Side-chain replacements in an antibody Fv against a homeodomain-like protein

The target was a homeodomain-like domain-containing protein from Bacilli: MFPYRLILELQGEEERSLRSIAAMTHHSRQKVTEVIRLAEKRGLKCPLDEEMTDPWIEDFLYPEKKLEASGRHVIDFDYYRKMMPT

The starting Fv, its heavy (H:) and light (L:) chains each numbered sequentially, was: VH: EVQLQQSGPELVKPGASVKMSCKASGYISADMLINWVKQSHGKSLEWIGRILPILGLTFYNQKFKGKATLTVDKSSRTAHMELRSLTSADSALYFCVRMPDPDDDEPTYWGQGTTVTVSS VL: DILLTQSPAILSVSPGERVSFSCRASQSVRKYLHWYQQRTNGSPRLVIKYASTLESGIPSRFSGSGSGTDFTLSINSVESEDIADYYCQQNHQSYYTFGGGTKLEIK

Structure prediction before any mutation:
Amino acid sequence: MFPYRLILELQGEEERSLRSIAAMTHHSRQKVTEVIRLAEKRGLKCPLDEEMTDPWIEDFLYPEKKLEASGRHVIDFDYYRKMMPT
Amino acid sequence: EVQLQQSGPELVKPGASVKMSCKASGYISADMLINWVKQSHGKSLEWIGRILPILGLTFYNQKFKGKATLTVDKSSRTAHMELRSLTSADSALYFCVRMPDPDDDEPTYWGQGTTVTVSS
Amino acid sequence: DILLTQSPAILSVSPGERVSFSCRASQSVRKYLHWYQQRTNGSPRLVIKYASTLESGIPSRFSGSGSGTDFTLSINSVESEDIADYYCQQNHQSYYTFGGGTKLEIK
């Protein structure tokens, strides 16, 4: 499982650099930055509740990924993405 | 244009529960978040919690855990907040809100508010 | 919790005057500080986001400044339509908080 919680805690509680976090977690700086930025956008910041496990965080940051895994049709997904005015 | 439409005013007795609604009047994004805010009569605003409607994921201000429950009805595309064990302290104006986004892609919207009055 | 203290509670000014609203945070919120206007019987409306960014549709007489703990909302020439309550709000943490508000009156 991608280490979402660890990344957010290293950034928010230990205030480590993006370079350090990427090295410690063995993930690209680009991916680490993406996760941190998306969490900030959606108001998911430290301290984190105990219920916020890596699966919970993945669903919260990437809900479309959960919908695709459930076999939902692309059209249903587009409805949730706020599209097409009349 | 997206608007947040809230249900009408509620007059309820102490000890009861009330459930109010919030519905977006257009298409919504998969990553849309709905926040709920309490405004006590002419006073400061308090954040209650937020919900990700597409998955029903929530988290709350600790002050409102046990008082407020945020849910979503996916079939009607409607968010709800339920307040339980009502007291006069719960008498307030309640808003559903889309708060500012760091990326500036989505405008901020406040519902018109739902007034809850708790009286004996 | 990050406490936001707004002062003064009431600002009373003449039309055309410059007015400034103060918001002080109990700890740094960096730039994650927003200003709302709420007219009588209305919903709050975002005026300034991220300390200094003017929201679309808000008149250019409004401006914001500050970072860290001290923030200012300014109106450089007050008009009668600006009569409202003004609130600051932080989203530096997941646990959002609001200031107690400042009421703007016209003499």

The structures and binding effects described here, however plausible, were computed rather than measured.

As a variant of the starting design, H:Ile54Gly with H:Leu57Tyr and L:His92Tyr was predicted to be a weaker binder. H:Ile54 had rested on the target's Pro63, Leu67 and Tyr80, and H:Leu57 on its Trp56, Asp59 and Phe60, while L:His92 had made a backbone hydrogen bond to its Lys45. The variant could not be placed reliably, perhaps because both aliphatic contacts were disturbed at once.

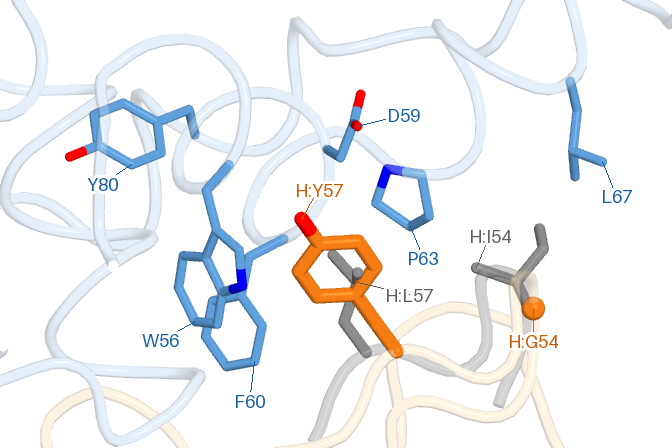
H:Leu57Tyr and H:Ile54Gly, with old side chains in gray, new ones in orange, and target Trp56, Phe60, Pro63 and Leu67 in blue. The close-ups each come from a single predicted structure, whose polar contacts are dashed; the description keeps to bonds found in a majority of the models.

When H:Tyr27Asn and L:Ser94Gly were introduced into the starting design, predicted binding declined. The tyrosine had lain against target Tyr79, Lys82 and Met84, and the serine had hydrogen-bonded to the target backbone at Gly43 and Lys45. The smaller residues plausibly gave up these contacts, although the resulting complex was uncertain.

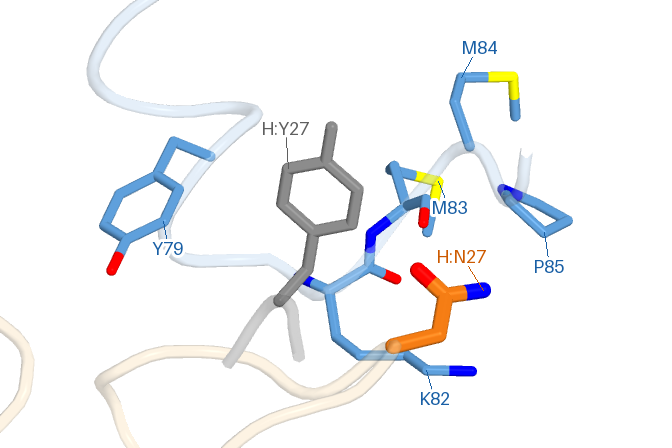
H:Tyr27Asn, overlaid on the earlier pose, beside target Tyr79, Lys82 and Met84.

Modelled binding after H:Ala30Ser and H:Asp31Glu was about the same, so the starting design remained the running best. H:Ser30 exchanged packing on target Tyr80 for a hydrogen bond to Glu64. H:Glu31 formed salt bridges with target Lys41 and Arg42 but lost the backbone hydrogen bond to the latter, and H:Asp101 lost its own bridge to Lys41. Gains and losses apparently cancelled.

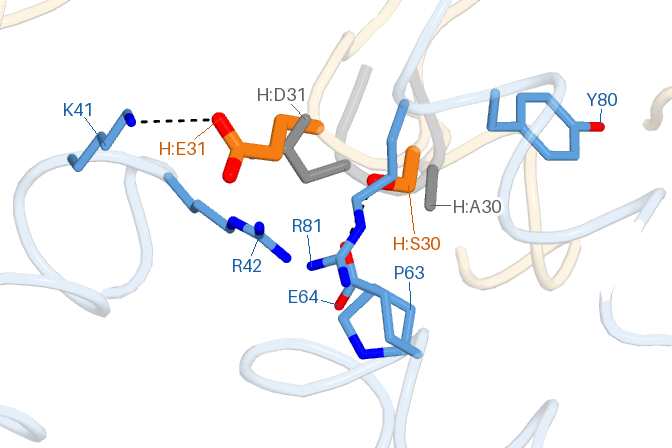
H:Asp31Glu and H:Ala30Ser with target Lys41, Arg42, Glu64 and Tyr80.

The variant combining H:Ile54Met, H:Pro102Asn and L:Tyr96Asp looked like a step backward in the predictions. It replaced the branched side chain on target Pro63, Leu67 and Tyr80, the proline against Lys41 and a tyrosine that grazed Gly43. No dependable arrangement emerged to show which change mattered.

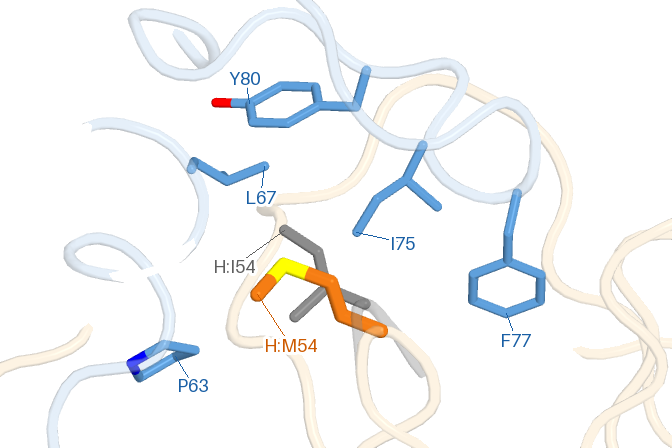
H:Ile54Met with target Pro63, Leu67 and Tyr80.

With H:Tyr27Asn, H:Ile54Lys and H:Pro102Trp, computed affinity worsened. The ring against target Tyr79 was again removed, a charge replaced the isoleucine on Pro63 and Leu67, and a bulky indole replaced the proline beside Lys41. Any of these could have been unfavorable, and the new contacts could not be established.

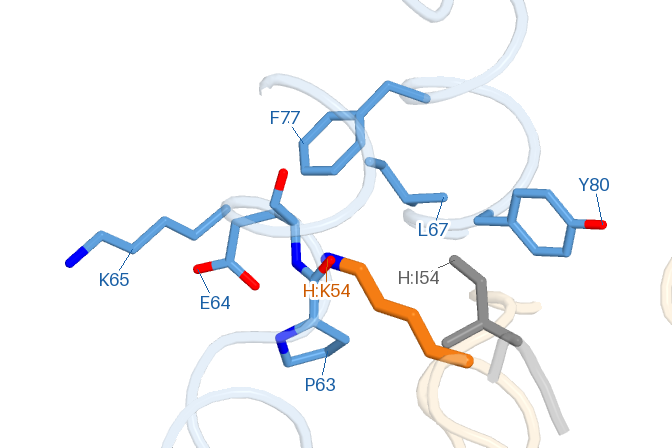
H:Ile54Lys, overlaid on the earlier pose, near target Pro63, Glu64, Leu67 and Tyr80.

The variant carrying H:Ile54Val, H:Asp103Glu and L:His92Lys was predicted to be a stronger binder and became the running best. The Fv shifted, leaving the shorter valine against target Leu67. H:Glu103 and L:Lys92 only brushed target Lys41 and Lys45, respectively, but H:Asp104 took over the salt bridge to Lys41 and H:Phe59 gained packing on target Trp56. Since the replaced residues themselves lost contacts, the benefit may have come from this repositioning.

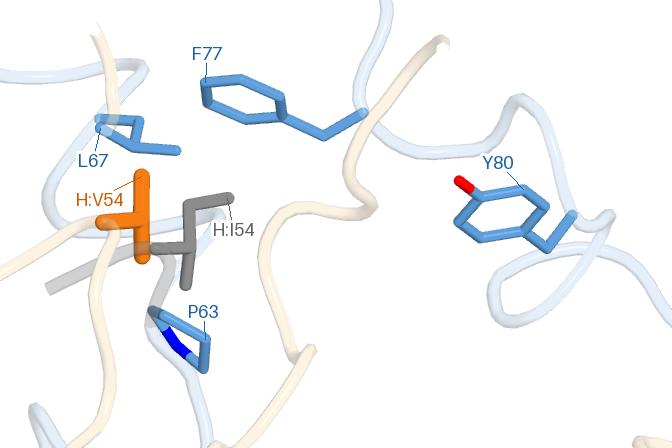
H:Ile54Val with target Pro63, Leu67 and Tyr80.

When H:Ile28Val, H:Ala30Ile and H:Pro53Leu were introduced into the running best, predicted binding improved, and all were retained. Where alanine had scarcely reached the target, H:Ile30 packed against Pro63, Glu64 and Leu67, suggesting that it filled space along this helical surface. H:Val28 met target Phe77, whereas H:Leu53, like the proline, made no lasting contact. Their separate contributions were not resolved.

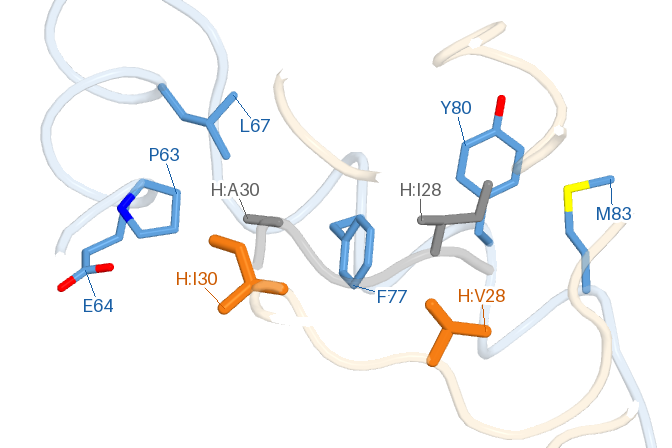
H:Ala30Ile and H:Ile28Val with target Pro63, Glu64, Leu67 and Phe77.

Modelled binding after H:Val28Gln, H:Glu103Leu and L:Asn91Glu was weaker. H:Leu103 gained packing on target Lys41, and L:Glu91 added a salt bridge to Lys45, but H:Gln28 left target Phe77 and only skimmed Tyr79. The lost nonpolar contact may have outweighed interactions with flexible lysines.

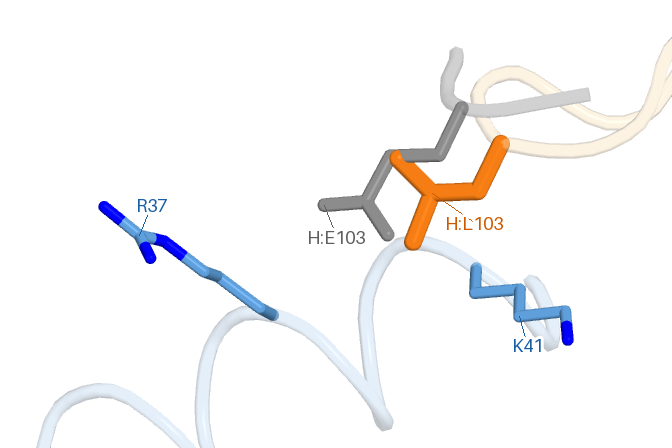
H:Glu103Leu with target Arg37 and Lys41.

The H:Asp31Thr and H:Val-for-proline replacement H:Pro102Val together looked like an improvement in the predictions and were carried forward. H:Thr31 stayed against target Arg42 while giving up the salt bridges to it and Lys41, and H:Val102 remained at the margin of Lys41. The Fv shifted again, bringing H:Tyr27 onto target Tyr79 but loosening packing elsewhere. The contacts did not readily explain the gain, though those salt bridges appeared dispensable.

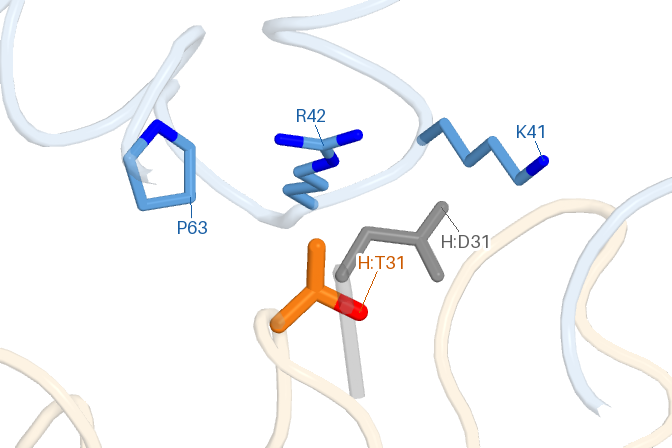
H:Asp31Thr with target Lys41, Arg42 and Pro63.

With H:Arg50Tyr, H:Phe59Val and H:Asp101Tyr, computed affinity worsened. H:Tyr50 preserved the hydrogen bond to the backbone of target Gly43 and reached Phe60, while H:Tyr101 leaned on Lys41. However, H:Val59 kept only Met52 and Trp56 from the target patch that phenylalanine had covered, losing Leu44 and Phe60. This reduced coverage may have been costly, as may the approach of H:Lys74 to the like-charged target Arg72.

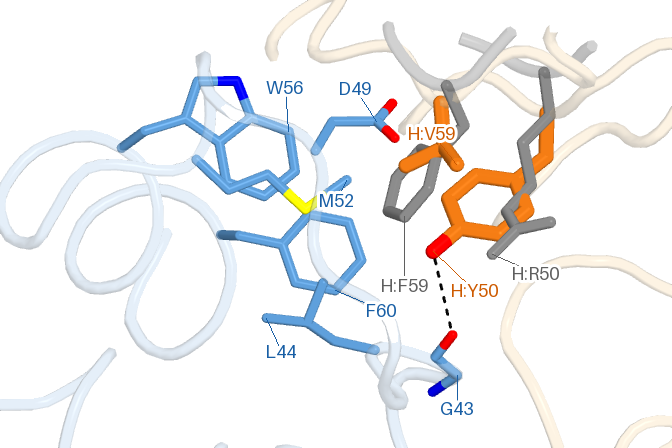
H:Phe59Val and H:Arg50Tyr with target Gly43, Leu44, Met52, Trp56 and Phe60.

As a variant of the running best, H:Gly26Asn with H:Leu57Asp was predicted to be a far weaker binder. The glycine had hardly met target Tyr79, but the leucine had sat on Trp56, Asp59 and Phe60. A carboxylate there would face aromatic rings and another acid, a likely mismatch, although no reliable complex was available to confirm it.

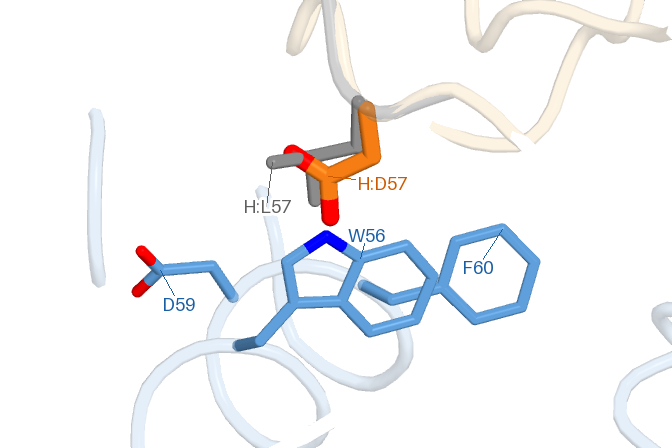
H:Leu57Asp, overlaid on the earlier pose, with target Trp56, Asp59 and Phe60.

When H:Leu57Trp, H:Phe59Trp and H:Val102Ile were introduced, predicted binding declined sharply. H:Leu57 and H:Phe59 had shared target Trp56 and Phe60, whereas H:Val102 had been peripheral. The variant's placement was uncertain, possibly because neighboring indoles were too bulky for that surface.

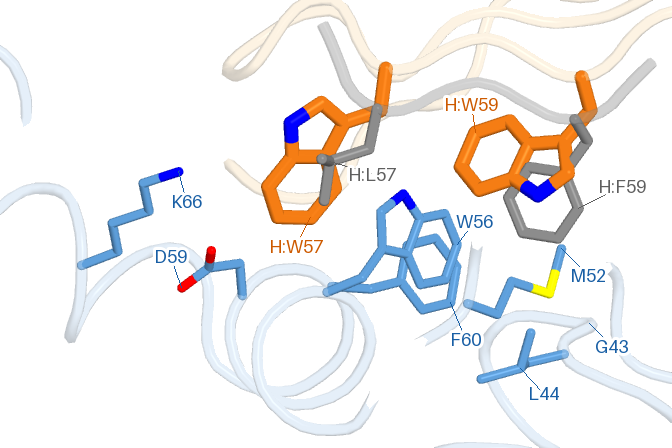
H:Phe59Trp and H:Leu57Trp with target Leu44, Met52, Trp56, Asp59 and Phe60.

Modelled binding after H:Gly26Ala, H:Ile30Glu and L:Ser94Arg was much weaker. H:Ala26 made no persistent contact, and H:Glu30 lay on target Ile75 instead of Pro63, Glu64, Leu67 and Tyr80, perhaps repelled by Glu64. L:Arg94 gained a salt bridge to target Asp49 and a hydrogen bond to the Pro47 backbone, but forfeited serine's bonds to Gly43 and Lys45. H:Tyr27 also left target Tyr79.

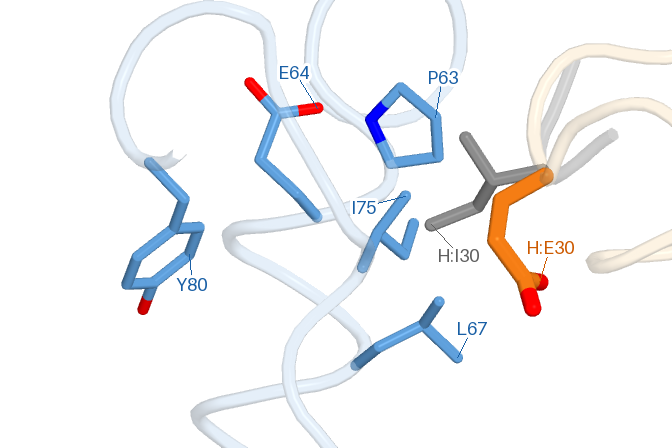
H:Ile30Glu with target Pro63, Glu64, Leu67, Ile75 and Tyr80.

The L:Asn91Ile and L:Tyr95Trp variant looked like a setback in the predictions. L:Ile91 kept the backbone hydrogen bond to target Lys45, and L:Trp95 settled on Pro47, which tyrosine had only grazed. These local contacts did not account for the decline, although H:Phe59 lost its hold on target Leu44.

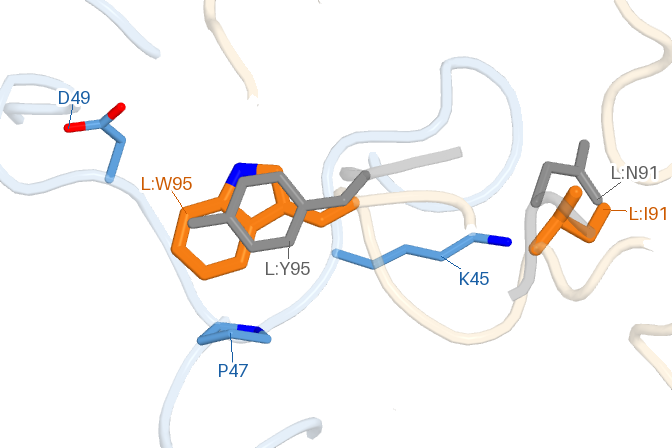
L:Tyr95Trp and L:Asn91Ile with target Lys45, Pro47 and Asp49.

With H:Asp101Gln and L:Tyr32Trp, computed affinity was roughly maintained, and the running best was unchanged. H:Gln101 stayed at the fringe of target Lys41 and Arg42. L:Trp32 traded a hydrogen bond to target Glu40 for packing against it, and H:Leu52 slipped off target Phe60, with little apparent net effect.

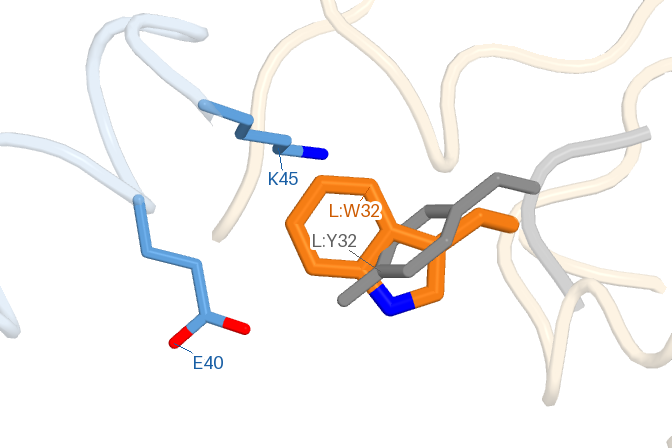
L:Tyr32Trp with target Glu40 and Lys45.

The variant combining H:Glu103Asp, H:Glu106Tyr and L:Lys92Glu was predicted to be a far weaker binder. H:Asp103 packed more closely on target Lys41, H:Tyr106 had no stable contact, and L:Glu92 remained marginal to Lys45. These sites offered little explanation, so the effect may have been indirect: H:Tyr27 lost target Tyr79 and H:Phe59 lost Leu44, despite new contacts elsewhere with Arg42 and Pro63.

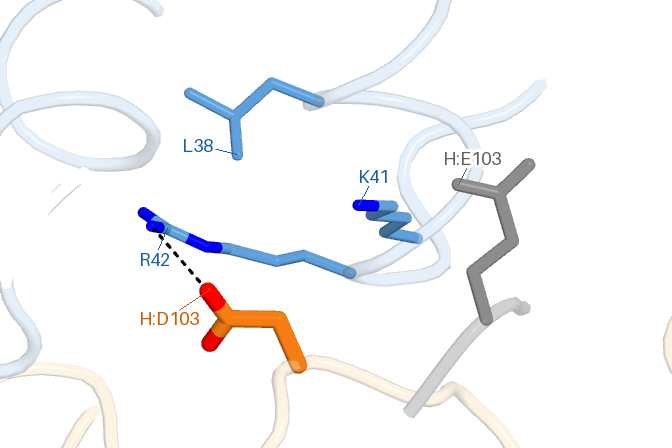
H:Glu103Asp, with the old binder overlaid on the new pose, near target Leu38, Lys41 and Arg42.

The best design overall carried H:Ile28Val, H:Ala30Ile, H:Asp31Thr, H:Pro53Leu, H:Ile54Val, H:Pro102Val, H:Asp103Glu and L:His92Lys. It was predicted to bind far better than the start, through a confidently modelled interface, and its sequence was: VH: EVQLQQSGPELVKPGASVKMSCKASGYVSITMLINWVKQSHGKSLEWIGRILLVLGLTFYNQKFKGKATLTVDKSSRTAHMELRSLTSADSALYFCVRMPDVEDDEPTYWGQGTTVTVSS VL: DILLTQSPAILSVSPGERVSFSCRASQSVRKYLHWYQQRTNGSPRLVIKYASTLESGIPSRFSGSGSGTDFTLSINSVESEDIADYYCQQNKQSYYTFGGGTKLEIK

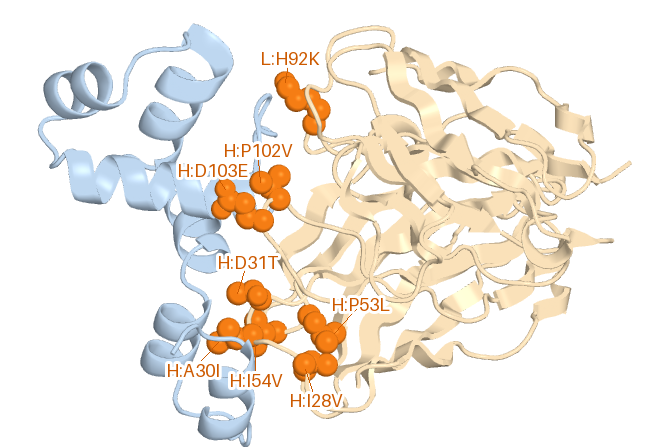
The final complex, with the target in pale blue, the binder in pale orange and side chains differing from the start as orange spheres.

The predictions favored a largely nonpolar heavy-chain surface against the target's helices, although no replacement was tested alone. H:Leu33, H:Leu52, H:Leu57 and H:Phe59 gathered around target Phe60, the last two also covering Trp56. Leucine at H:57 and phenylalanine at H:59 fared better than the alternatives tried. Branched aliphatic residues, H:Ile30, H:Val54 and H:Leu55, suited the target stretch from Pro63 to Leu67, while H:Tyr27 and H:Val28 covered Tyr79 and a neutral H:Thr31 sufficed against Arg42. Hydrogen bonds completed the interface, from H:Arg50 and L:Ser94 to the target backbone, from the L:Asn91 backbone to Lys45, and from L:Tyr32 to Glu40.

The predictions disfavored variants that put charge at H:30, H:54 or H:57, enlarged H:57 and H:59, or removed the ring at H:27 or H:59 or the serine at L:94. Added salt bridges did not reliably help, and well-fitted packing with preserved hydrogen bonds to the target backbone appeared to matter more.